# An antibody Fv against an FCP1 homology domain

The target, an FCP1 homology domain-containing protein from Candidatus Campbellbacteria: MNTKLLLSIREQIEKSKVKRNKYVIAFDLDETLWDFVPMDSDEEPKPIWDNIAVVNELFKDDSLAIVLYTSRRVEDFFETTSLLEKYGVKYHSLQFGKMKFDVLVDDKSVNPTA

The starting Fv: VH: EVQLVQSGAEVKKPGESLRISCKGSGYNVTSYYITWVRQMPGKGLEWMGRIHPKDSYINYSPSFQGHVTISADKSISTAYLQWSSLKASDTAMYYCARLRLKKPPAFDYWGQGTLVTVSS VL: DIQMTQSPSSLSASVGDRVTITCRASQSLIFGVNWYQQKPGKAPKLLIYAASTLQSGVPSRFSGSGSGTDFTLTISSLQPEDFATYYCQQFYTPYDTTFGQGTKVEIK

The predicted pose of the binder on its target:
Amino acid sequence: MNTKLLLSIREQIEKSKVKRNKYVIAFDLDETLWDFVPMDSDEEPKPIWDNIAVVNELFKDDSLAIVLYTSRRVEDFFETTSLLEKYGVKYHSLQFGKMKFDVLVDDKSVNPTA
Amino acid sequence: EVQLVQSGAEVKKPGESLRISCKGSGYNVTSYYITWVRQMPGKGLEWMGRIHPKDSYINYSPSFQGHVTISADKSISTAYLQWSSLKASDTAMYYCARLRLKKPPAFDYWGQGTLVTVSS
Amino acid sequence: DIQMTQSPSSLSASVGDRVTITCRASQSLIFGVNWYQQKPGKAPKLLIYAASTLQSGVPSRFSGSGSGTDFTLTISSLQPEDFATYYCQQFYTPYDTTFGQGTKVEIK
């Protein structure tokens, strides 16, 4: 399990200026839960088990809503849900159409890589 | 060219075991699910399940879970469909097909079929 | 799970006829349907994927349309080699991949 990532997420929630009964945690898919593979490649993405374990641990907490938020397109739905099922990823919602960007500057972001 | 070649027709009695095969070639076989489809005489197509040959991950149709075994040997690019005890109702044509998961998904290549006849 | 219903179950037509086959899903399909052709004693062949995209090598007389729950396969001018059974097929979850019951196109 990527315990550094888990602790960073919990610290961000503790620092929240708005107290809620339900906090939303959004996870990316490519480069977060599995390696990036170009769409024209035959290869299946390699899972990042240490990060998937973090998602599944947080899913046990009823005060959290786990949203998977991806720049993948809707036509990739069946492949994406097949990977999520295969790798045992637990989540409440899957949302497509995240805007593609090179750099995100945001106060609520956590980097899943070291 | 992509090919899926299935094992030959089988004539069996109820209670016998059977394993049929599907060998892929002409593509990266370990990167695509292989799917099994049943077609009973005079009937339509029924999805049975699929296997990813790289790690042998399997999804079964609920209708076939516990009734058949799907397996693969990636070293010889081959998927298998197996019965431990055949019934007369298993008489059917069995197809394998390659699942293209990448946009958009389809069964883009099919084996020639294996006829299994189970009669007393 | 998603039920796929084709209409008609069978039809008779002559060479040169325009043929239309419909497929109805019990739920709205995000991705649409695929269409397969199967001749007697032969494996199915992919014709159309994602409702309307023609598979490579398939004659342009075949076309697909529709969205949501209602999908159509059209053969603009039926040829002798087109007498076959046609299946629609959907992907929903890894456990719910289903075919329609088929539409047999016979010579009149």

The site is a helical stretch from F77 to K86, flanked by acidic loops around D42 to E44 and around E75 and D76. Antibody residues carry H: or L: for the heavy or light chain and are numbered sequentially along each chain, while target residues have no prefix. At the start, CDR-H1 faces D42 and E43, CDR-H2 reaches E43, E44, S82 and K86, and CDR-H3 and CDR-L3 meet around F78. All structures and outcomes here are predictions from a structural model, plausible but never measured.

## CDR-H2 beside K86

For the H:D55->S variant, binding to the target probably deteriorates sharply. The aspartate lies close to the like-charged E44 but forms a salt bridge with K86, and with serine the model cannot place the antibody reliably. The bridge seems to be worth more than the repulsion costs, so the starting design remains the current lead.

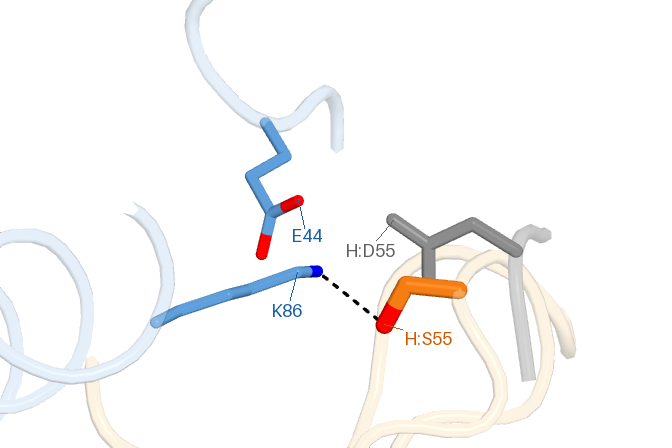
H:D55->S beside E44 and K86, with the old side chain in gray, the new one in orange and target residues in blue. Each close-up shows one of several predicted models, with close polar atoms joined by dashes; the description keeps to bonds found in a majority of the models.

## The CDR3 loops and their neighbors

With H:P104->G/L:I30->L/L:F91->N in place, the target is predicted to be engaged less well than by the current lead. H:G104 only grazes E75, and L:L30 loses the isoleucine's faint touch on V74. L:N91 still meets F78, but a small polar amide is probably a poorer partner than a phenyl ring. The three effects cannot be separated.

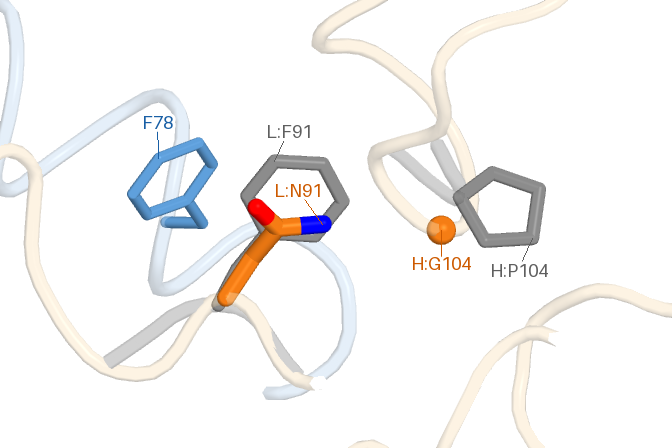
L:F91->N and H:P104->G, shown with F78.

Introduced into this binder, H:K102->N/H:K103->H/L:Y92->Q is a major predicted setback, leaving no dependable binding mode. In the lead, H:K102 forms a salt bridge with E79, whereas H:K103 merely brushes E75 and D76, and L:Y92 brushes F77 and F78. The loss of H:K102 is the natural suspect, though it is not tested alone.

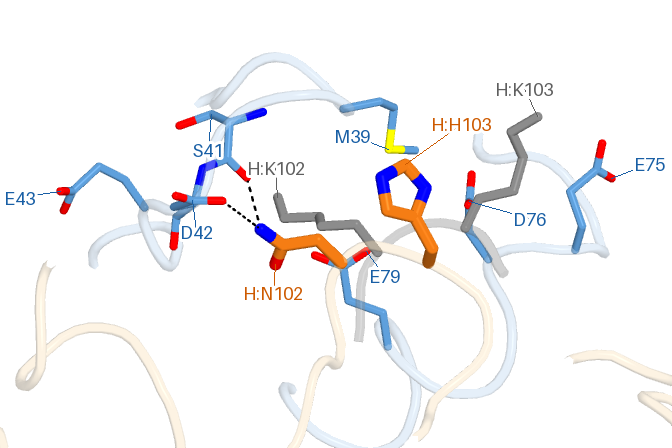
H:K102->N and H:K103->H among S41, D42, E43, E75, D76 and E79.

For the single mutation H:K103->G, the computed call is improved binding. The lysine hardly uses its acidic neighbors, while the glycine makes a backbone hydrogen bond to D76, and L:P94 gains contact with F78. Glycine's conformational freedom may let the main chain turn toward the target. This variant becomes the current lead.

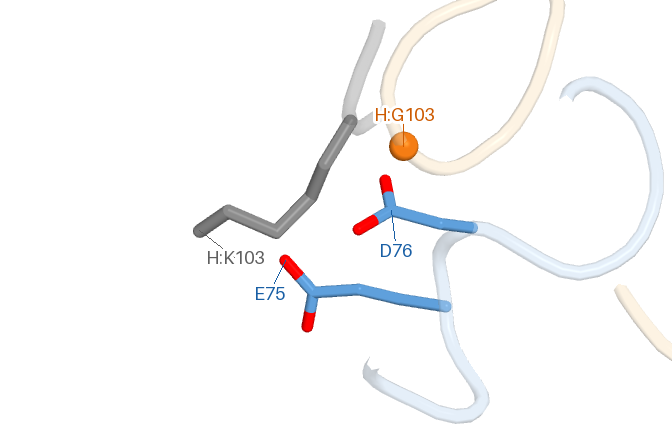
H:K103->G next to E75 and D76.

Engineered into the current lead, H:Y57->S/H:G103->D/L:T93->A greatly loosens predicted binding, and no convincing complex emerges. The mutations remove the tyrosine lying against K86, shorten a threonine at the fringe of F78, and put a carboxylate where glycine bonds to D76. Repulsion from E75 and D76 is plausible, but the lost ring could matter as much.

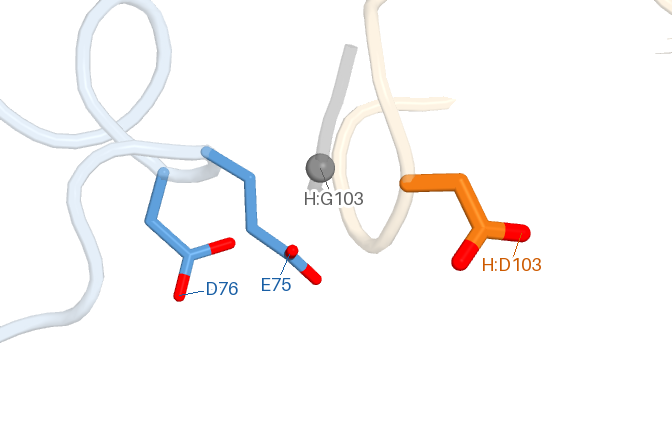
H:G103->D near E75 and D76, laid onto the earlier design's pose.

## CDR-L1 and CDR-H1 at the flanks

When it comes to L:F31->L, modelled binding gets better. Leucine rests on E75, F77 and F78, just as phenylalanine does, so the contacts offer no clear explanation; the smaller side chain may simply fit more comfortably. Elsewhere, H:K102 trades its E79 salt bridge for a hydrogen bond to the E43 backbone, and L:P94 shifts from F78 to E85. The leucine is carried forward.

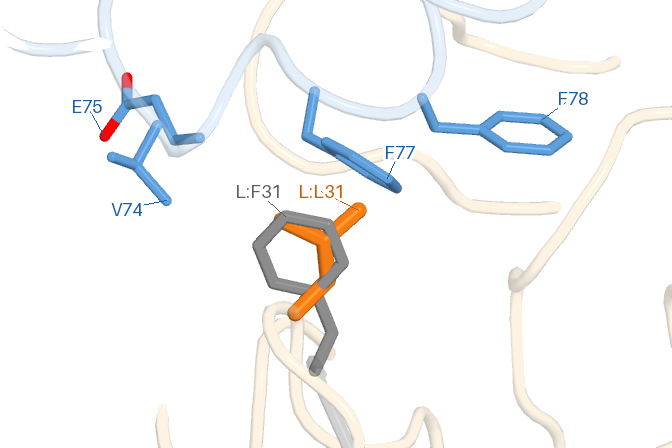
L:F31->L with V74, E75, F77 and F78.

For the H:S31->K/H:Y32->S/L:I30->M variant, binding probably deteriorates. H:K31 turns a hydrogen bond to E43 into a salt bridge, and L:M30 reaches V74 as well as F77. However, H:S32 loses both the tyrosine's packing and its hydrogen bond with D42, and H:K102 swaps the E43 backbone for E79 again. The added charge pairs apparently do not cover the losses.

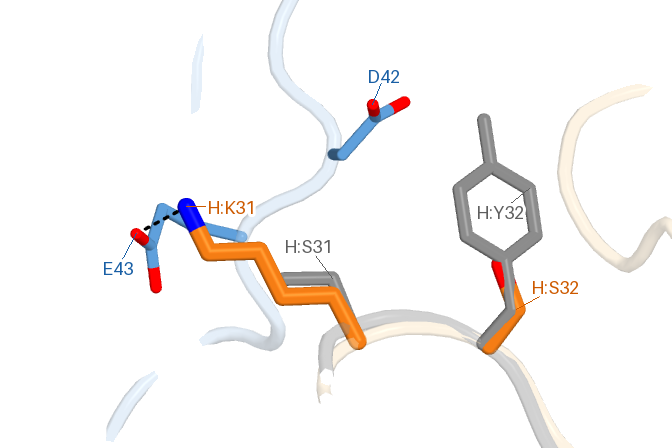
H:S31->K and H:Y32->S facing D42 and E43.

## Around F78 and the helix

With L:T93->V in place, the modelled target is engaged less well than by the current lead. Both similarly shaped side chains only skim F78, but L:Y95 loses its hydrogen bond to E85, even as H:H52 gains contact with E44. The threonine hydroxyl may help hold CDR-L3 in shape.

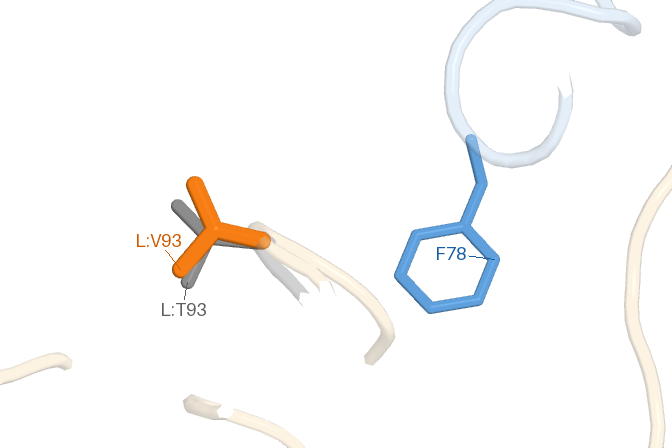
L:T93->V near F78.

The L:F91->H mutation is a predicted setback for binding. Histidine still lies against F78, but L:L31 no longer does. A smaller, more polar ring seems less able to hold this hydrophobic cluster together.

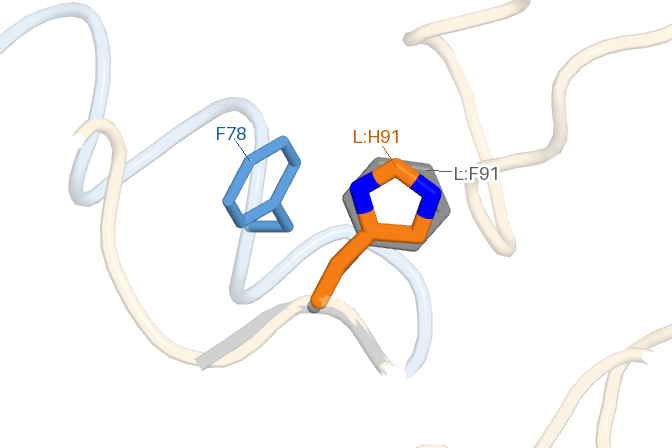
L:F91->H against F78.

For L:F91->D, the computed call is much weaker binding than the current lead's. Aspartate also contacts F78, but L:L31 comes away from both F77 and F78. H:R50 gains contact with F78 and H:K102 recovers its E79 salt bridge, without rescuing the variant. A carboxylate is probably costly to bury against an aromatic ring, especially on an acidic target.

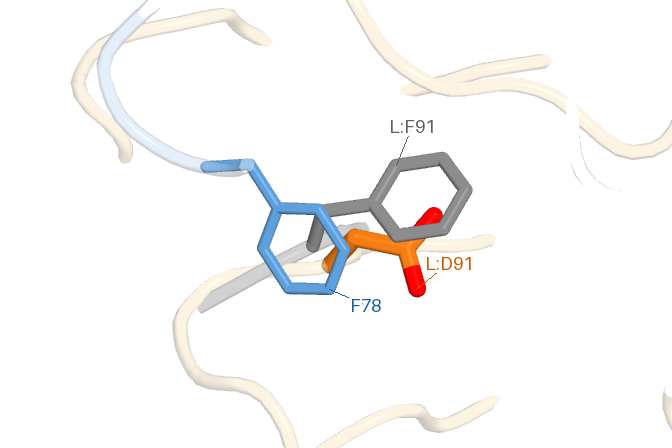
L:F91->D against F78.

Engineered into the current lead, H:R50->Q loosens predicted binding. Arginine hydrogen-bonds to S82, whereas glutamine makes no lasting contact, and L:P94 slips off E85. The shorter, neutral side chain probably cannot reach the helix.

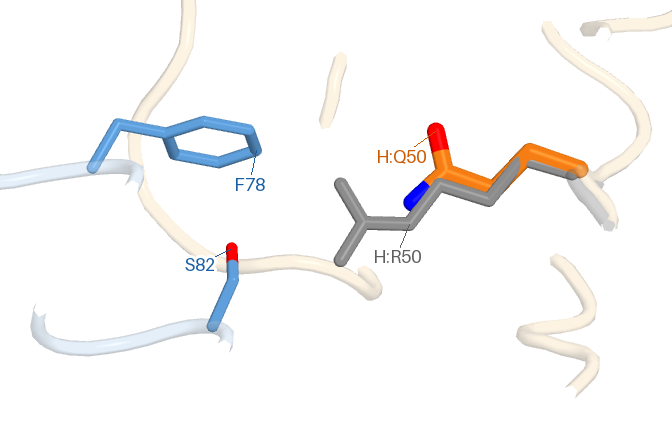
H:R50->Q with F78 and S82.

As for H:Y32->H/H:P53->L/H:L101->I, modelled binding gets better. H:H32 stays against D42 without the tyrosine's hydrogen bond, H:I101 covers F78 and E79 as leucine does, and position 53 has no stable target contact before or after. The gains appear elsewhere: H:R50 packs against F78, H:H52 against E44, and H:Y57 hydrogen-bonds to E85. This suggests a subtle reseating of the heavy chain that cannot be assigned to one mutation. All three pass into the current lead.

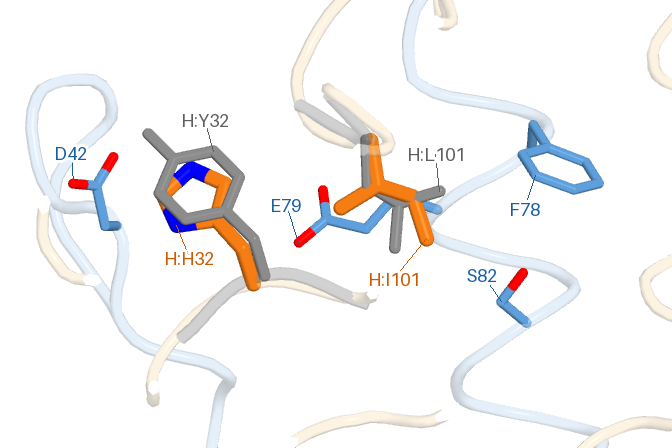
H:L101->I and H:Y32->H with D42, F78, E79 and S82.

For the H:I101->L/H:P104->S/L:I30->L variant, binding probably deteriorates. The restored H:L101 keeps F78 and E79, and L:L30 adds V74 to F77, but H:S104 only grazes E75, on which the proline now rests. H:R50 leaves F78, and H:K102 loses its packing on S41 and D42. Proline and the beta-branched isoleucine may stiffen CDR-H3 usefully, although the light-chain mutation could contribute too.

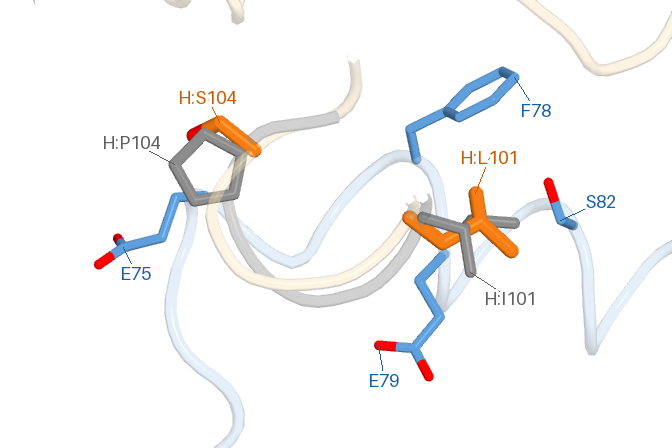
H:I101->L and H:P104->S with E75, F78, E79 and S82.

With L:F91->Y in place, the target is expected to be held less well than by the current lead. The ring still meets F78, yet L:L31 loses F77 and F78, and H:K102 loses S41. Histidine, aspartate and tyrosine all pull L:L31 off F78, which suggests that this spot needs an entirely nonpolar ring and tolerates even one hydroxyl poorly.

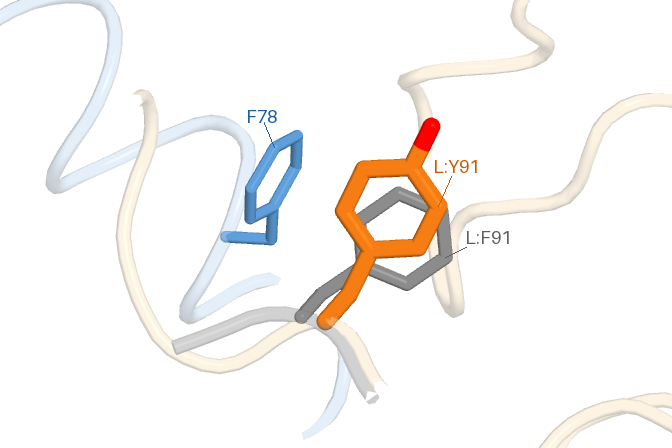
L:F91->Y against F78.

## CDR-H2 and CDR-H3 along the helix

Introduced together, H:Y57->S/H:P104->Y/L:F91->V are a severe predicted setback, with no trustworthy placement of the Fv. The variant gives up the tyrosine that bonds to E85 and lies on K86, the proline at E75, and the ring against F78. Both variants containing H:S57 fare badly, but each carries other disruptive candidates.

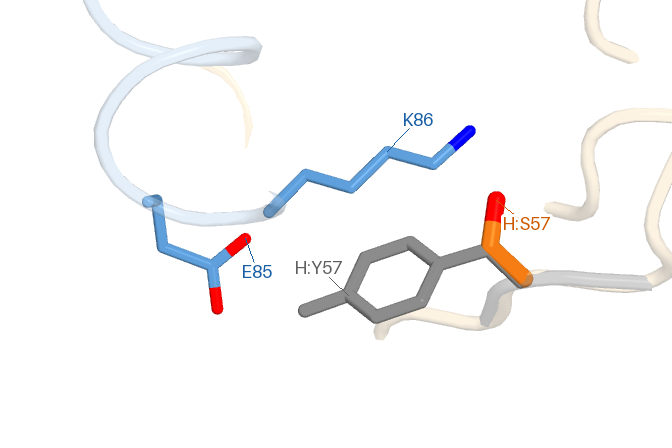
H:Y57->S near E85 and K86, laid onto the earlier design's pose.

For H:H52->M, the computed call is essentially unchanged binding. Histidine packs against E44, while methionine only brushes E44 and K86. H:R50 also loses F78, and H:Y57 and H:N59 lose their hydrogen bonds to E85. The contacts do not explain why this costs so little, and the current lead keeps its histidine.

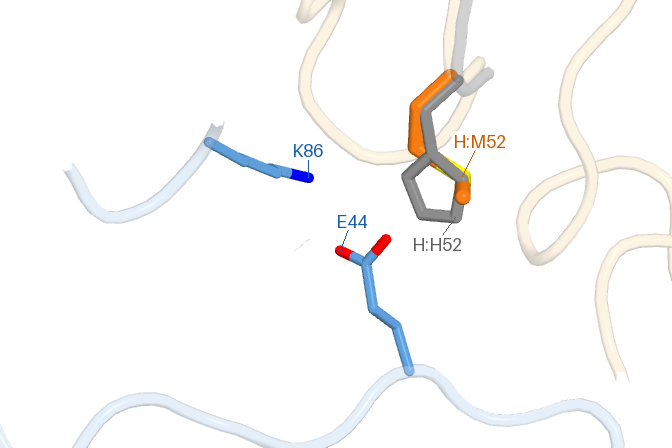
H:H52->M with E44 and K86.

Engineered into the current lead, H:N59->S/H:P104->N/H:P105->W drastically loosens predicted binding, and the model settles on no reliable complex. In the lead, H:N59 hydrogen-bonds to E85, and the two prolines sit on E75 and F78. Replacing both probably relaxes the loop while crowding F78 with tryptophan, though the lost asparagine may share the blame.

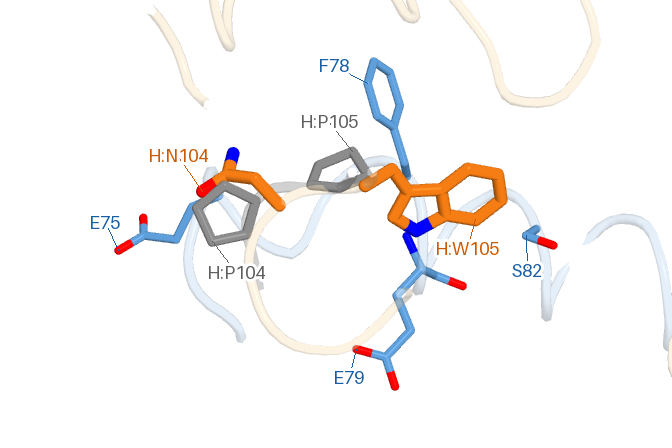
H:P105->W and H:P104->N with E75, F78, E79 and S82.

## What this target wants

The best design overall carries H:Y32->H/H:P53->L/H:L101->I/H:K103->G/L:F31->L. It is predicted to bind far better than the start, with a confidently modelled interface.

Its sequence: VH: EVQLVQSGAEVKKPGESLRISCKGSGYNVTSHYITWVRQMPGKGLEWMGRIHLKDSYINYSPSFQGHVTISADKSISTAYLQWSSLKASDTAMYYCARLRIKGPPAFDYWGQGTLVTVSS VL: DIQMTQSPSSLSASVGDRVTITCRASQSLILGVNWYQQKPGKAPKLLIYAASTLQSGVPSRFSGSGSGTDFTLTISSLQPEDFATYYCQQFYTPYDTTFGQGTKVEIK

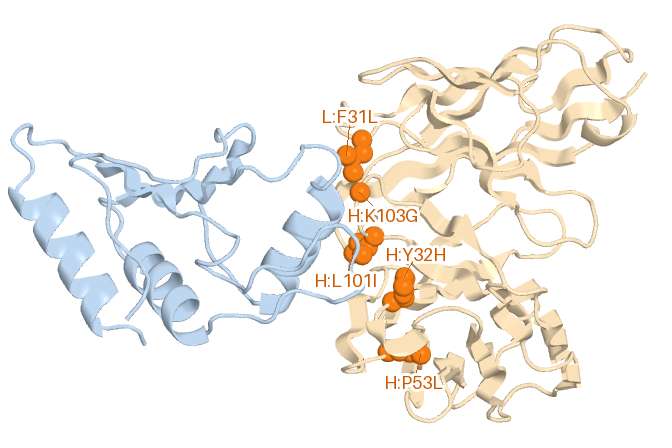
The whole final complex, with the target in pale blue, the binder in pale orange and side chains that differ from the start as orange spheres.

The predictions favor a close-fitting nonpolar cluster around F78, built from L:F91, L:L31, H:I101 and H:P105, with L:I30 on F77. In CDR-H3 they favor glycine at H:103, whose backbone reaches D76, followed by the two prolines, although those are only ever replaced alongside other residues.

Around that core, the modelled interface uses specific polar partners. H:K102 reaches E79 and the backbone of S41 and E43, H:K54 pairs with E43, and H:R50 bonds to S82. H:D55 answers K86, while H:Y57, H:N59 and L:Y95 hydrogen-bond to E85. A ring at H:32 covers D42, and H:52 accepts either histidine or methionine.

The predictions argue against polar or charged groups at L:91, against serine at H:55 or glutamine at H:50, and against exchanging L:T93 for valine. They also give no reason to add positive charge merely because the surface is acidic: at H:103, a backbone hydrogen bond appears to serve better than a loosely engaged lysine.